# Substitutions in a nanobody designed against a phage terminase

The starting design was a 113-residue nanobody modelled against the large subunit of a phage terminase from Deinococcus, possibly a single domain of it. It sat across a target helix and the neighbouring strand.

Target sequence: MQFVDAAPRAARRIRYWDRAATEVTKDSPDPDWTVGVLMAIADDGLIYIEDVVRFRGGPLTVEQMILATAEMDHQTYGLNVTIGIEQDPGSAGKSDAANYVRLLSRFNVRVFPVSKAKVVRFGPFSAQAEGKNVRIKRADWNEAYLRTLEKFPTPGVHDDDVDATSGAYNALKDTPQPKPRAAAAQLGPGSLD

Starting nanobody: QVQLQESGGGLVQAGGSLRLSCAASGNTFRELVMGWYRQAPGKEREFVAAIAGYGHARYADSVKGRFTISRDNAKNTVYLQMNSLKPEDTAVYYCASRAIKYWGQGTQVTVSS

Here is the predicted structure of the unmutated complex.
């Protein structure tokens, strides 16, 4: 993957969350990670990994960090960033996702249902990476993120970064591109057409 | 119940530094994600930085590389080290935990050019 200093400003963007609300304790010393991947797809089809938020904590910590990240992303991109909330199967997953929609109601939030087939979910993104269409923004999270992606699939190794990356890409792939008519109509106040 | 008290604001020349402190009361500080927000006159309150109980931190792009959030769980205190200050950093700075909807009274930071 190639490293860049910035993604194009004119791009579709998502902050996609794969949530794990389990604290580190003596009885659970290595729980899954909560991961929020910020991904952009530019008009030329290049894919940018712009940021990776990765942490552990209980449900309160996860909610607070997701909200804080949403505020930060909104300050940078306004509503030109979608907050993607992964919905696990079943009624508990629907209820959890609905809670996040309420929590994040002032932002551009969307829910994305997901199956448990992680290897199948990763295929579309990995094909783009093999095609050299993926760029990574230089940052302190790069080494850990890439190491996790390189090890997938490996028994006993956390794959939360893979899940969040797969989800982000598949969610963006389903998002319609802006229409050219809308872009032409936004030349300034009082456009005649 | 958590009570929050900010301190450390003041007047400083551009390029200077300040360190804000926020003392919290209560038994649950370690569980809280603590944040700093700021509000300049005539503007909306904006996010500056947040830190989880075990030290994971996030920063607004406008302060990344210049500001550092930290916490001391033994003292129930969160800090904001502000370096390379600019006039646009002039604001009232608030310590907060948004999950429990507590805000401090704020501390004024004024950066002269």
């Amino acid at each position: 993957m190639q490293f860049v200093d910035a993604a194009p400003r004119a791009a579709r963007r998502i902050r996609y969350w794969d949530r794990a609300a389990t604290e580190v304790t003596k009885d659970s010393p290595d729980p899954d990670w909560t991961v929020g991947v910020l991904m952009a797809i530019a008009d030329d089809g290049l894919i940018y990994i712009e940021d990776v938020v990765r942490f552990r904590g209980g449900p309160l910590t996860v909610e607070q960090m997701i909200l804080a990240t949403a505020e930060m992303d909104h300050q940078t991109y306004g509503l030109n960033v979608t907050i993607g909330i992964e919905q696990d199967p079943g009624s508990a997953g629907k209820s959890d996702a609905a809670n996040y929609v309420r929590l994040l109601s002032r932002f551009n939030v969307r829910v994305f249902p997901v199956s448990k087939a992680k290897v199948v979910r990763f295929g579309p993104f990995s094909a783009q990476a093999e095609g050299k269409n993926v760029r990574i923004k230089r940052a302190d999270w790069n080494e850990a993120y890439l190491r996790t992606l390189e090890k997938f699939p490996t028994p006993g190794v956390h794959d939360d970064d893979v899940d969040a990356t797969s989800g982000a890409y598949n969610a963006l792939k389903d998002t319609p591109q802006p229409k050219p008519r809308a872009a032409a109509a936004q030349l300034g106040p009082g456009s005649l057409d | 119940q958590v009570q929050l008290q900010e301190s450390g604001g003041g007047l400083v020349q551009a390029g200077g530094s300040l360190r804000l402190s926020c003392a919290a009361s209560g038994n649950t500080f370690r569980e809280l994600v603590m944040g700093w927000y700021r509000q300049a006159p005539g503007k909306e309150r904006e996010f500056v930085a947040a830190i989880a109980g075990y030290g994971h931190a996030r920063y607004a792009d406008s302060v990344k590389g210049r500001f550092t959030i930290s916490r001391d769980n033994a003292k129930n205190t969160v800090y904001l080290q502000m370096n390379s200050l600019k006039p646009e950093d002039t604001a009232v700075y608030y310590c907060a935990s948004r999950a429990i909807k507590y805000w401090g009274q704020g501390t004024q930071v004024t950066v002269s050019s």

Nothing was measured in a laboratory: the structures and the effect of every substitution were computed. Numbering runs sequentially along each chain, not by an antibody scheme.

From the binder's first loop, CDR1, Val33 lay against target Thr61, Gln64 and Met65. In CDR2, Ala52 met target Met65, while His56 and Arg58 reached the strand. In CDR3, Arg98 formed a salt bridge with target Glu71 but lay near the like charge of target Arg106. The framework also took part, with Tyr37, Glu46 and Phe47 facing target Glu71, Met72 and Gln75.

Each trial was made on the best design so far, called the template, and compared with it.

## Trial 1: glutamate 31 to aspartate, alanine 99 to leucine

Glu31 grazed target Leu60, Thr61 and Gln64, and Ala99 rested on that glutamine. The variant scored about level with the template, which was kept. Asp31 made a backbone hydrogen bond to target Gln64, and the longer Leu99 reached target Leu60, so extra contacts did not guarantee a predicted gain.

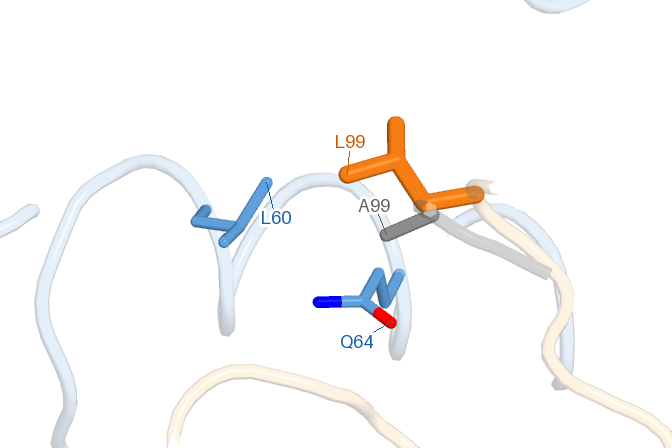
Alanine 99 to leucine beside target Leu60 and Gln64, with the old side chain gray, the new one orange and target residues blue. Each close-up shows one of several predicted models, with close polar atoms joined by dashes; the text counts only contacts that most of the models share.

## Trial 2: histidine 56 to phenylalanine, arginine 58 to proline

His56 lay against target Phe55. Arg58 formed a salt bridge with target Asp51 and touched target Val53 and Met72, though it sat near the positive target Arg15. The pair was expected to reduce affinity and was dropped. The model could not place this variant reliably. Proline cannot form the salt bridge and constrains the backbone, making it a plausible cause, though not an isolated one.

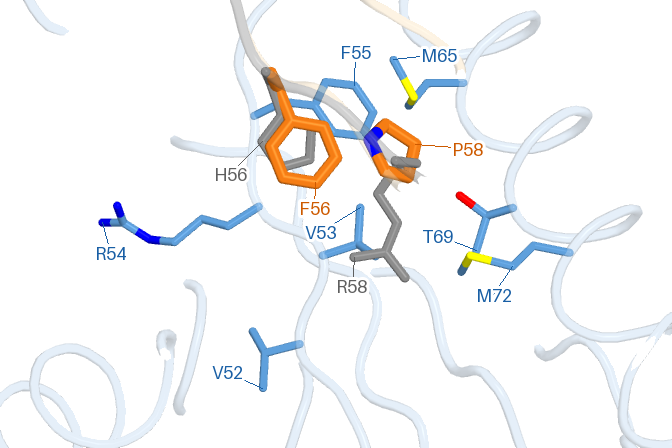
Arginine 58 to proline and histidine 56 to phenylalanine, near target Val53, Phe55 and Met72.

## Trial 3: arginine 58 to histidine, serine 97 to threonine

Arg58, the partner of target Asp51, was changed along with Ser97, which brushed target Gln64. This variant was predicted to bind worse, and its pose was uncertain. Histidine is shorter and mostly neutral, so it probably lost the charge pairing, although Thr97 may have contributed.

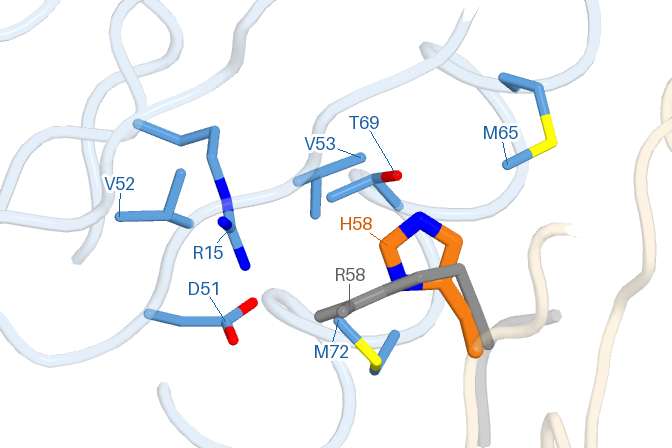
Arginine 58 to histidine, near target Arg15, Asp51 and Val53.

## Trial 4: histidine 56 to lysine, arginine 58 to lysine

Lysines replaced the residues facing target Phe55 and Asp51. The result scored below the template, with no dependable pose. Keeping a positive charge at position 58 was not enough here: arginine's flat, hydrogen-bonding tip may matter, or Lys56 may have suited its aromatic neighbour poorly.

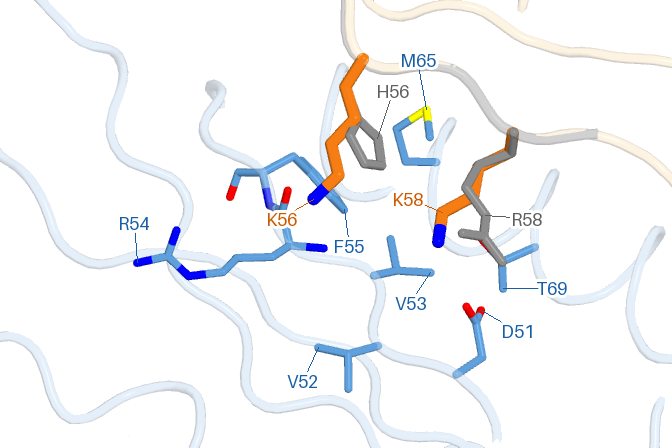
Histidine 56 and arginine 58 to lysine, laid onto the template's pose near target Asp51 and Phe55.

## Trial 5: alanine 52 to lysine

The methyl group of Ala52 sat against target Met65. Lysine was expected to hurt binding, and the starting design remained the template. The new contacts could not be trusted, but a charged side chain would probably be costly to bury beside a nonpolar methionine.

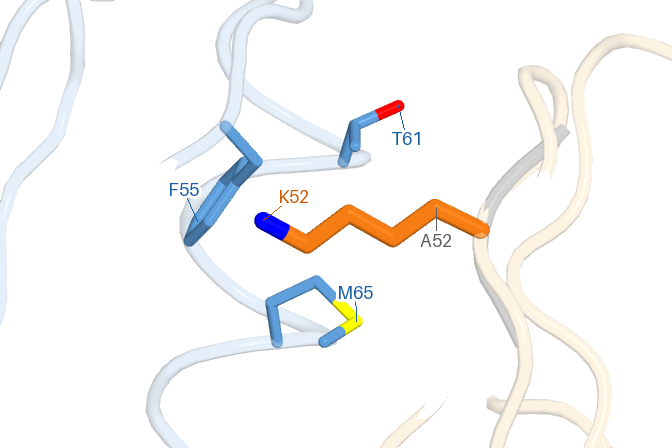
Alanine 52 to lysine, laid onto the template's pose near target Phe55, Thr61 and Met65.

## Trial 6: histidine 56 to tyrosine

His56, the neighbour of target Phe55, was now changed alone. Tyrosine was predicted to bind better and entered the template. It lay along target Val53, Arg54, Phe55 and Met65 and hydrogen-bonded to that arginine's backbone. The pose also shifted, and binder Arg98 stopped resting against target Glu71. Better coverage of the nonpolar patch between strand and helix may explain the gain, though the shift makes the cause harder to assign.

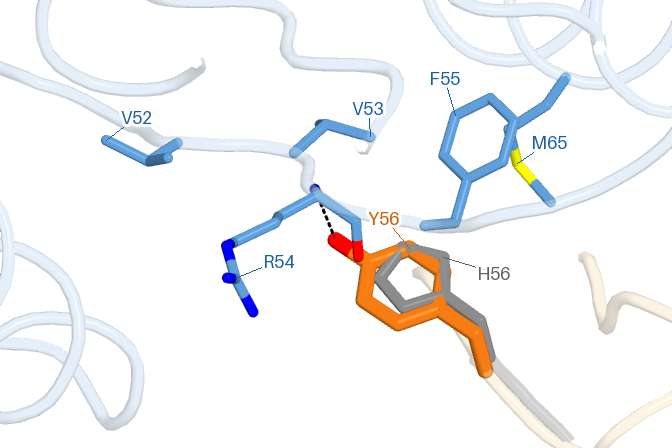
Histidine 56 to tyrosine, near target Val53, Arg54, Phe55 and Met65.

## Trial 7: leucine 32 to valine, valine 33 to leucine

Leu32 only skimmed target Gln64, whereas Val33 made a backbone hydrogen bond to it and fitted against target Thr61, Gln64 and Met65. The variant scored far below the template and had no reliable pose. Leucine may have been too long for the close fit at position 33, but Val32 could also have disturbed the loop.

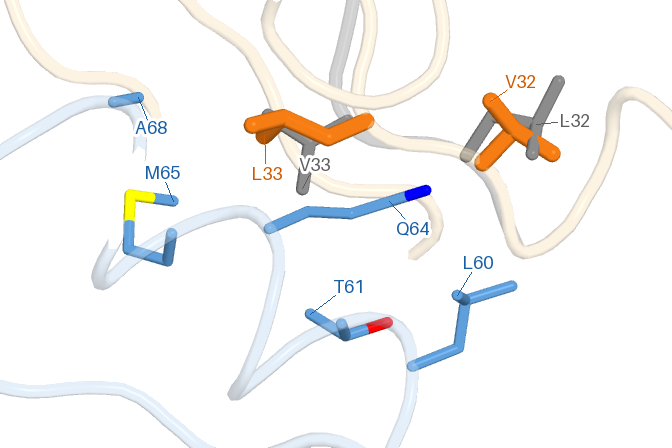
Valine 33 to leucine and leucine 32 to valine, near target Thr61, Gln64 and Met65.

## Trial 8: alanine 52 to glutamine

In the shifted pose, Ala52 made only light contact with target Thr61 and Met65. Glutamine was expected to reduce affinity sharply. Its placement was unresolved, but, as with lysine, a long side chain with a polar tip seemed ill suited to this largely nonpolar spot.

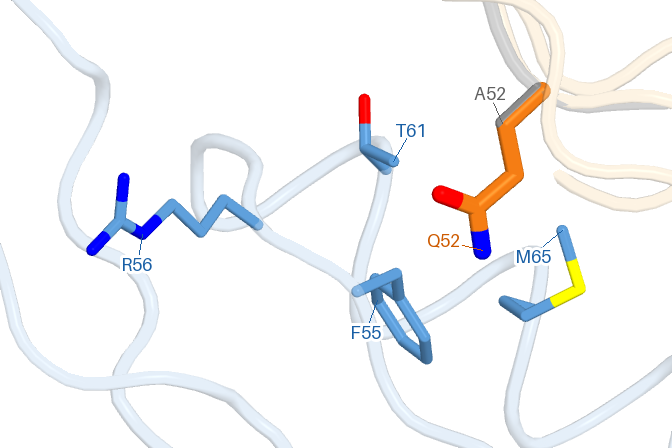
Alanine 52 to glutamine, laid onto the template's pose near target Phe55, Thr61 and Met65.

## Trial 9: tyrosine 56 to tryptophan

Tyr56 covered the patch around target Phe55 and bonded to the strand's backbone. With tryptophan, the design was less likely to bind, by the model, and no clear pose emerged. The double ring may have been too bulky for the site.

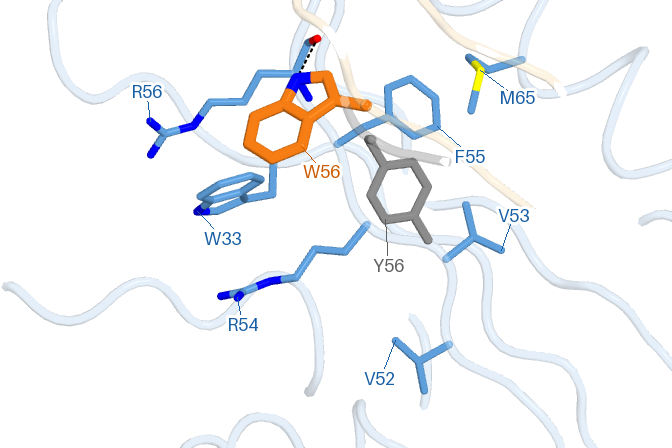
Tyrosine 56 to tryptophan, near target Trp33, Arg54, Phe55 and Met65.

## Trial 10: tyrosine 56 to valine

The same tyrosine, spanning target Val53 to Phe55 and Met65, gave way to a small branched residue. Predicted binding was essentially unchanged, and Tyr56 stayed. Val56 touched only target Phe55, while binder Arg58 gained contact with target Met72. Tyrosine's hydrogen bond therefore appeared dispensable, and a suitably sized hydrophobic group against target Phe55 may have mattered more.

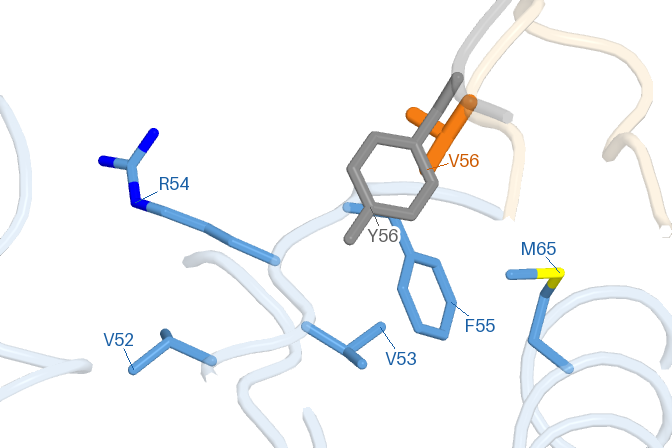
Tyrosine 56 to valine, near target Val53, Phe55 and Met65.

## Trial 11: alanine 52 to aspartate, tyrosine 54 to asparagine

Ala52 lay just within reach of target Thr61 and Met65, and Tyr54 leaned on target Arg56. Together the substitutions were expected to hurt, and they left the pose uncertain. A charge at position 52 was again a likely burden, though removing the Tyr54 ring could have added to it.

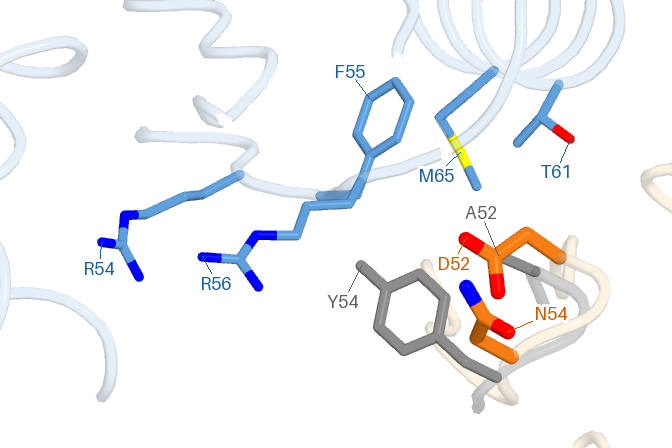
Alanine 52 to aspartate and tyrosine 54 to asparagine, near target Arg56, Thr61 and Met65.

## Trial 12: valine 33 to proline, alanine 52 to histidine

Val33 held target Gln64 through a backbone hydrogen bond, while Ala52 brushed target Thr61 and Met65. The variant was predicted to bind far worse and could not be placed with confidence. Proline has no backbone NH to donate, and histidine brought a polar ring to position 52. Either could account for the loss.

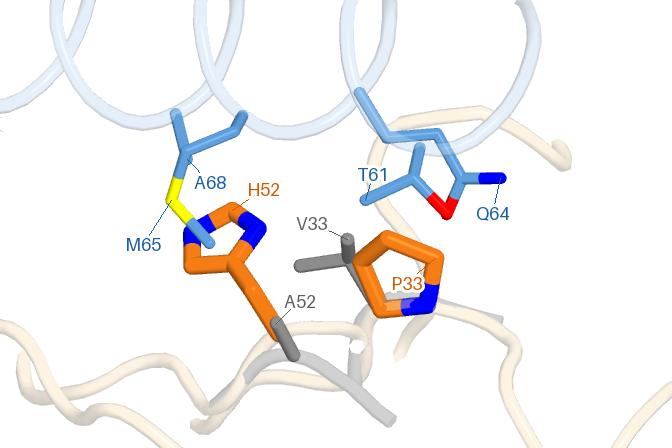
Valine 33 to proline and alanine 52 to histidine, laid onto the template's pose near target Thr61, Gln64 and Met65.

## Trial 13: tyrosine 56 to lysine, serine 97 to lysine

Tyr56 lay over the target strand and Met65, and Ser97 grazed target Gln64. The double lysine variant scored far below the template. No trustworthy contacts were available, but charge on the nonpolar patch, crowding at position 97, or both may have been responsible.

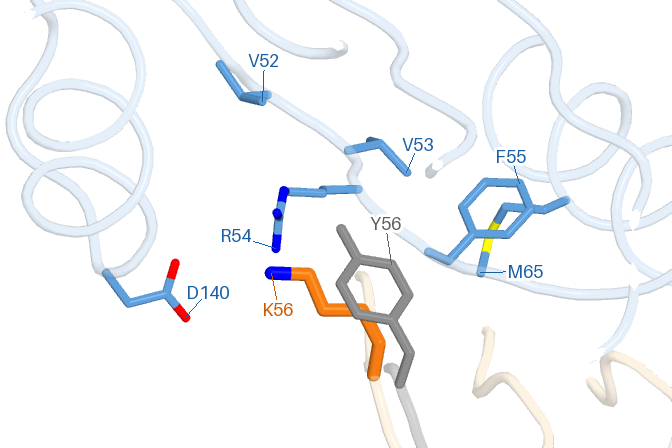
Tyrosine 56 to lysine, near target Phe55, Met65 and Asp140.

## Trial 14: arginine 98 to aspartate

Arg98 by now made only a glancing contact with target Gln64. Reversing its charge was expected to enhance affinity, and Asp98 was carried forward. The aspartate was just as peripheral, but binder Ala99 settled against target Gln64, and binder Ile100 against target Leu67 and Glu71. The shorter side chain may have let CDR3 seat more closely, perhaps also easing repulsion from target Arg106.

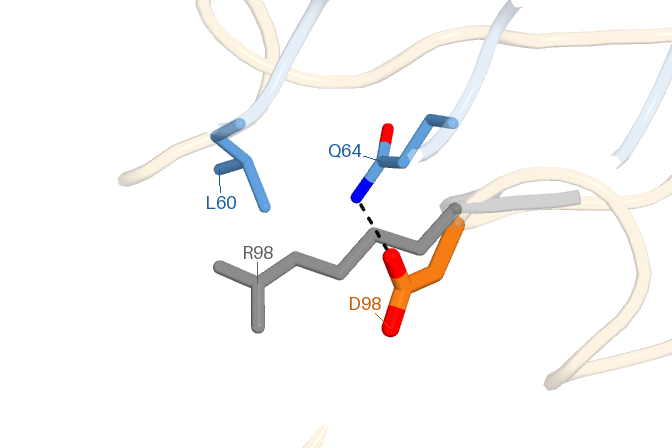
Arginine 98 to aspartate, near target Leu60 and Gln64.

## Trial 15: alanine 99 to histidine

Ala99 was now tucked against target Gln64 and Leu67. Histidine made binding much less likely, by the model, and gave no reliable pose. Leucine had been tolerated here in the starting design, so size alone was an incomplete explanation. The rigid, polar ring may have fitted poorly, or the reseated loop may have left less room.

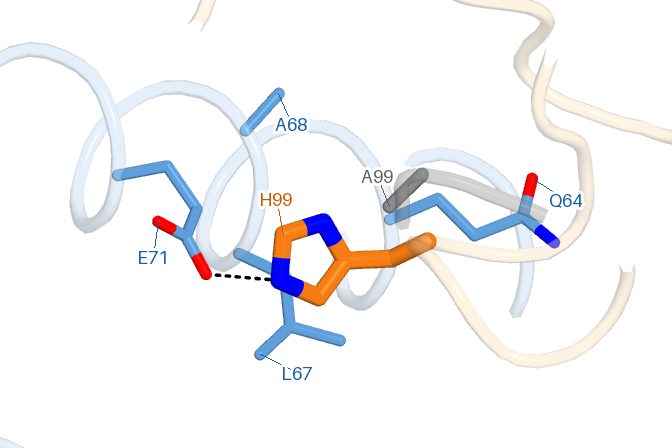
Alanine 99 to histidine, near target Gln64, Leu67, Ala68 and Glu71.

## Trial 16: leucine 32 to asparagine, tyrosine 54 to aspartate

Leu32 scarcely reached target Leu60 and Gln64, and Tyr54 now only skimmed target Arg56. The pair was predicted to bind far better, and both joined the template. Asn32 formed a hydrogen bond with target Gln64, giving that amide a polar partner. Asp54 still made little contact with target Arg56, though their opposite charges could attract at a distance. Neither substitution was tried alone, so the credit could not be divided.

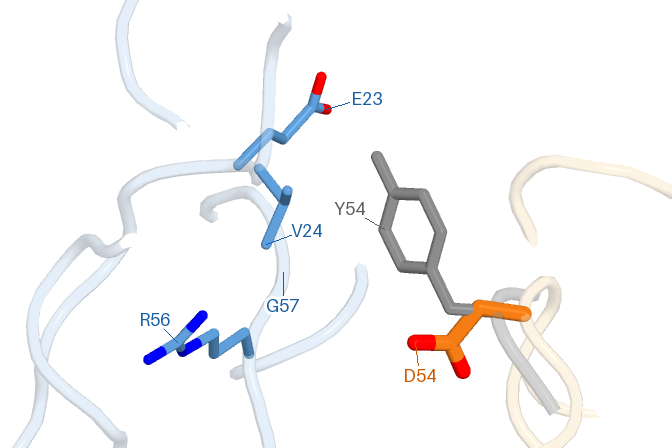
Tyrosine 54 to aspartate, near target Glu23, Val24, Arg56 and Gly57.

## Trial 17: alanine 52 to isoleucine, isoleucine 100 to valine

Ala52 remained in faint contact with target Thr61 and Met65, while Ile100 rested on target Leu67 and Glu71. The variant scored above the template and replaced it. Ile52 fitted against target Phe55, Thr61 and Met65, and Val100 kept its predecessor's partners. Binder Arg58 gained a hydrogen bond to the backbone of target Val52 and contact with target Met65. Isoleucine plausibly filled a nonpolar space that polar residues had not suited, although Val100 may have shared in the gain.

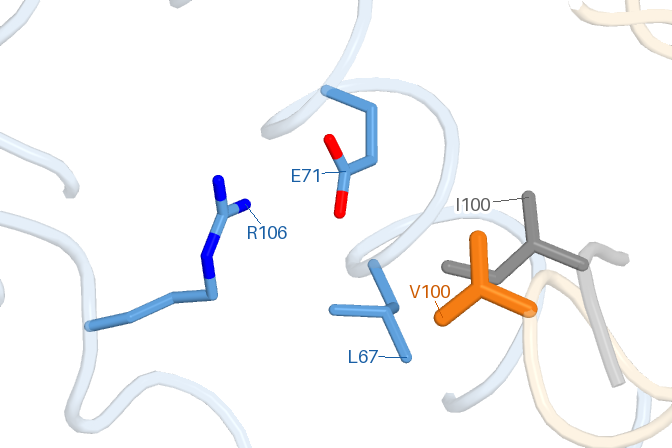
Isoleucine 100 to valine, near target Leu67, Glu71 and Arg106.

## Trial 18: valine 33 to isoleucine, tyrosine 59 to phenylalanine

Val33 sat against target Gln64 and Met65, and Tyr59 grazed target Met72. These substitutions were expected to reduce affinity greatly and were not kept. Both new residues retained the old contacts, and binder Phe47 gained a backbone hydrogen bond to target Gln75. However, binder Asn32 and Glu46 lost their hydrogen bonds to target Gln64 and Gln75, respectively, and binder Tyr37 lost its packing against target Glu71. Extra bulk at position 33 may have nudged the binder along the helix, though an effect of Phe59 could not be excluded.

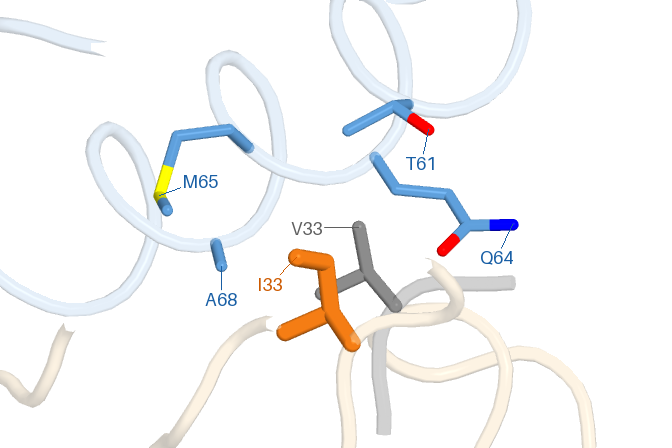
Valine 33 to isoleucine, near target Thr61, Gln64, Met65 and Ala68.

## The final design and what the predictions favored

The best design came from trial 17 and was predicted to bind far better than the start. It carried Asn32, Ile52, Asp54, Tyr56, Asp98 and Val100.

Final nanobody: QVQLQESGGGLVQAGGSLRLSCAASGNTFRENVMGWYRQAPGKEREFVAAIIGDGYARYADSVKGRFTISRDNAKNTVYLQMNSLKPEDTAVYYCASDAVKYWGQGTQVTVSS

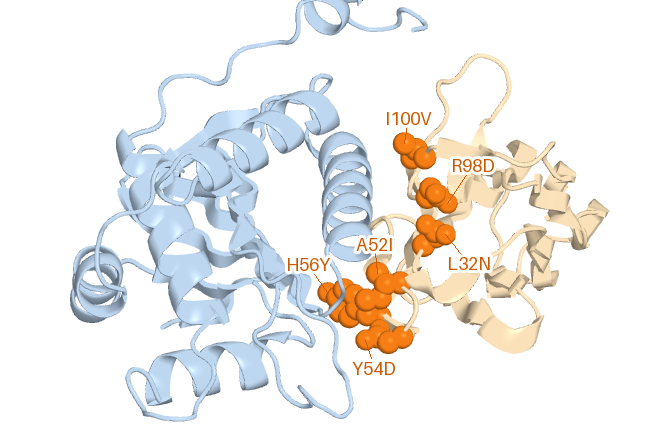
The whole final complex, with the target pale blue, the binder pale orange and side chains that differ from the start as orange spheres.

The predictions favored hydrophobic cover for target Phe55 and Met65, supplied by isoleucine at binder position 52 and tyrosine or valine at 56, with Arg58 alongside to pair with target Asp51. On the helix, they favored hydrogen bonds to target Gln64 from Asn32 and the Val33 backbone, and compact nonpolar residues at 99 and 100 against target Leu67. Framework Tyr37, Glu46 and Phe47 covered target Glu71, Met72 and Gln75 but were never varied. At the rim, aspartate was favored at 98 and, together with Asn32, at 54.

The clearest things to avoid, by the model, were polar or charged residues at 52, tryptophan at 56 and histidine at 99. Replacing Val33 or Arg58, or putting lysine at 56, was also disfavored every time, although that evidence came only from paired substitutions.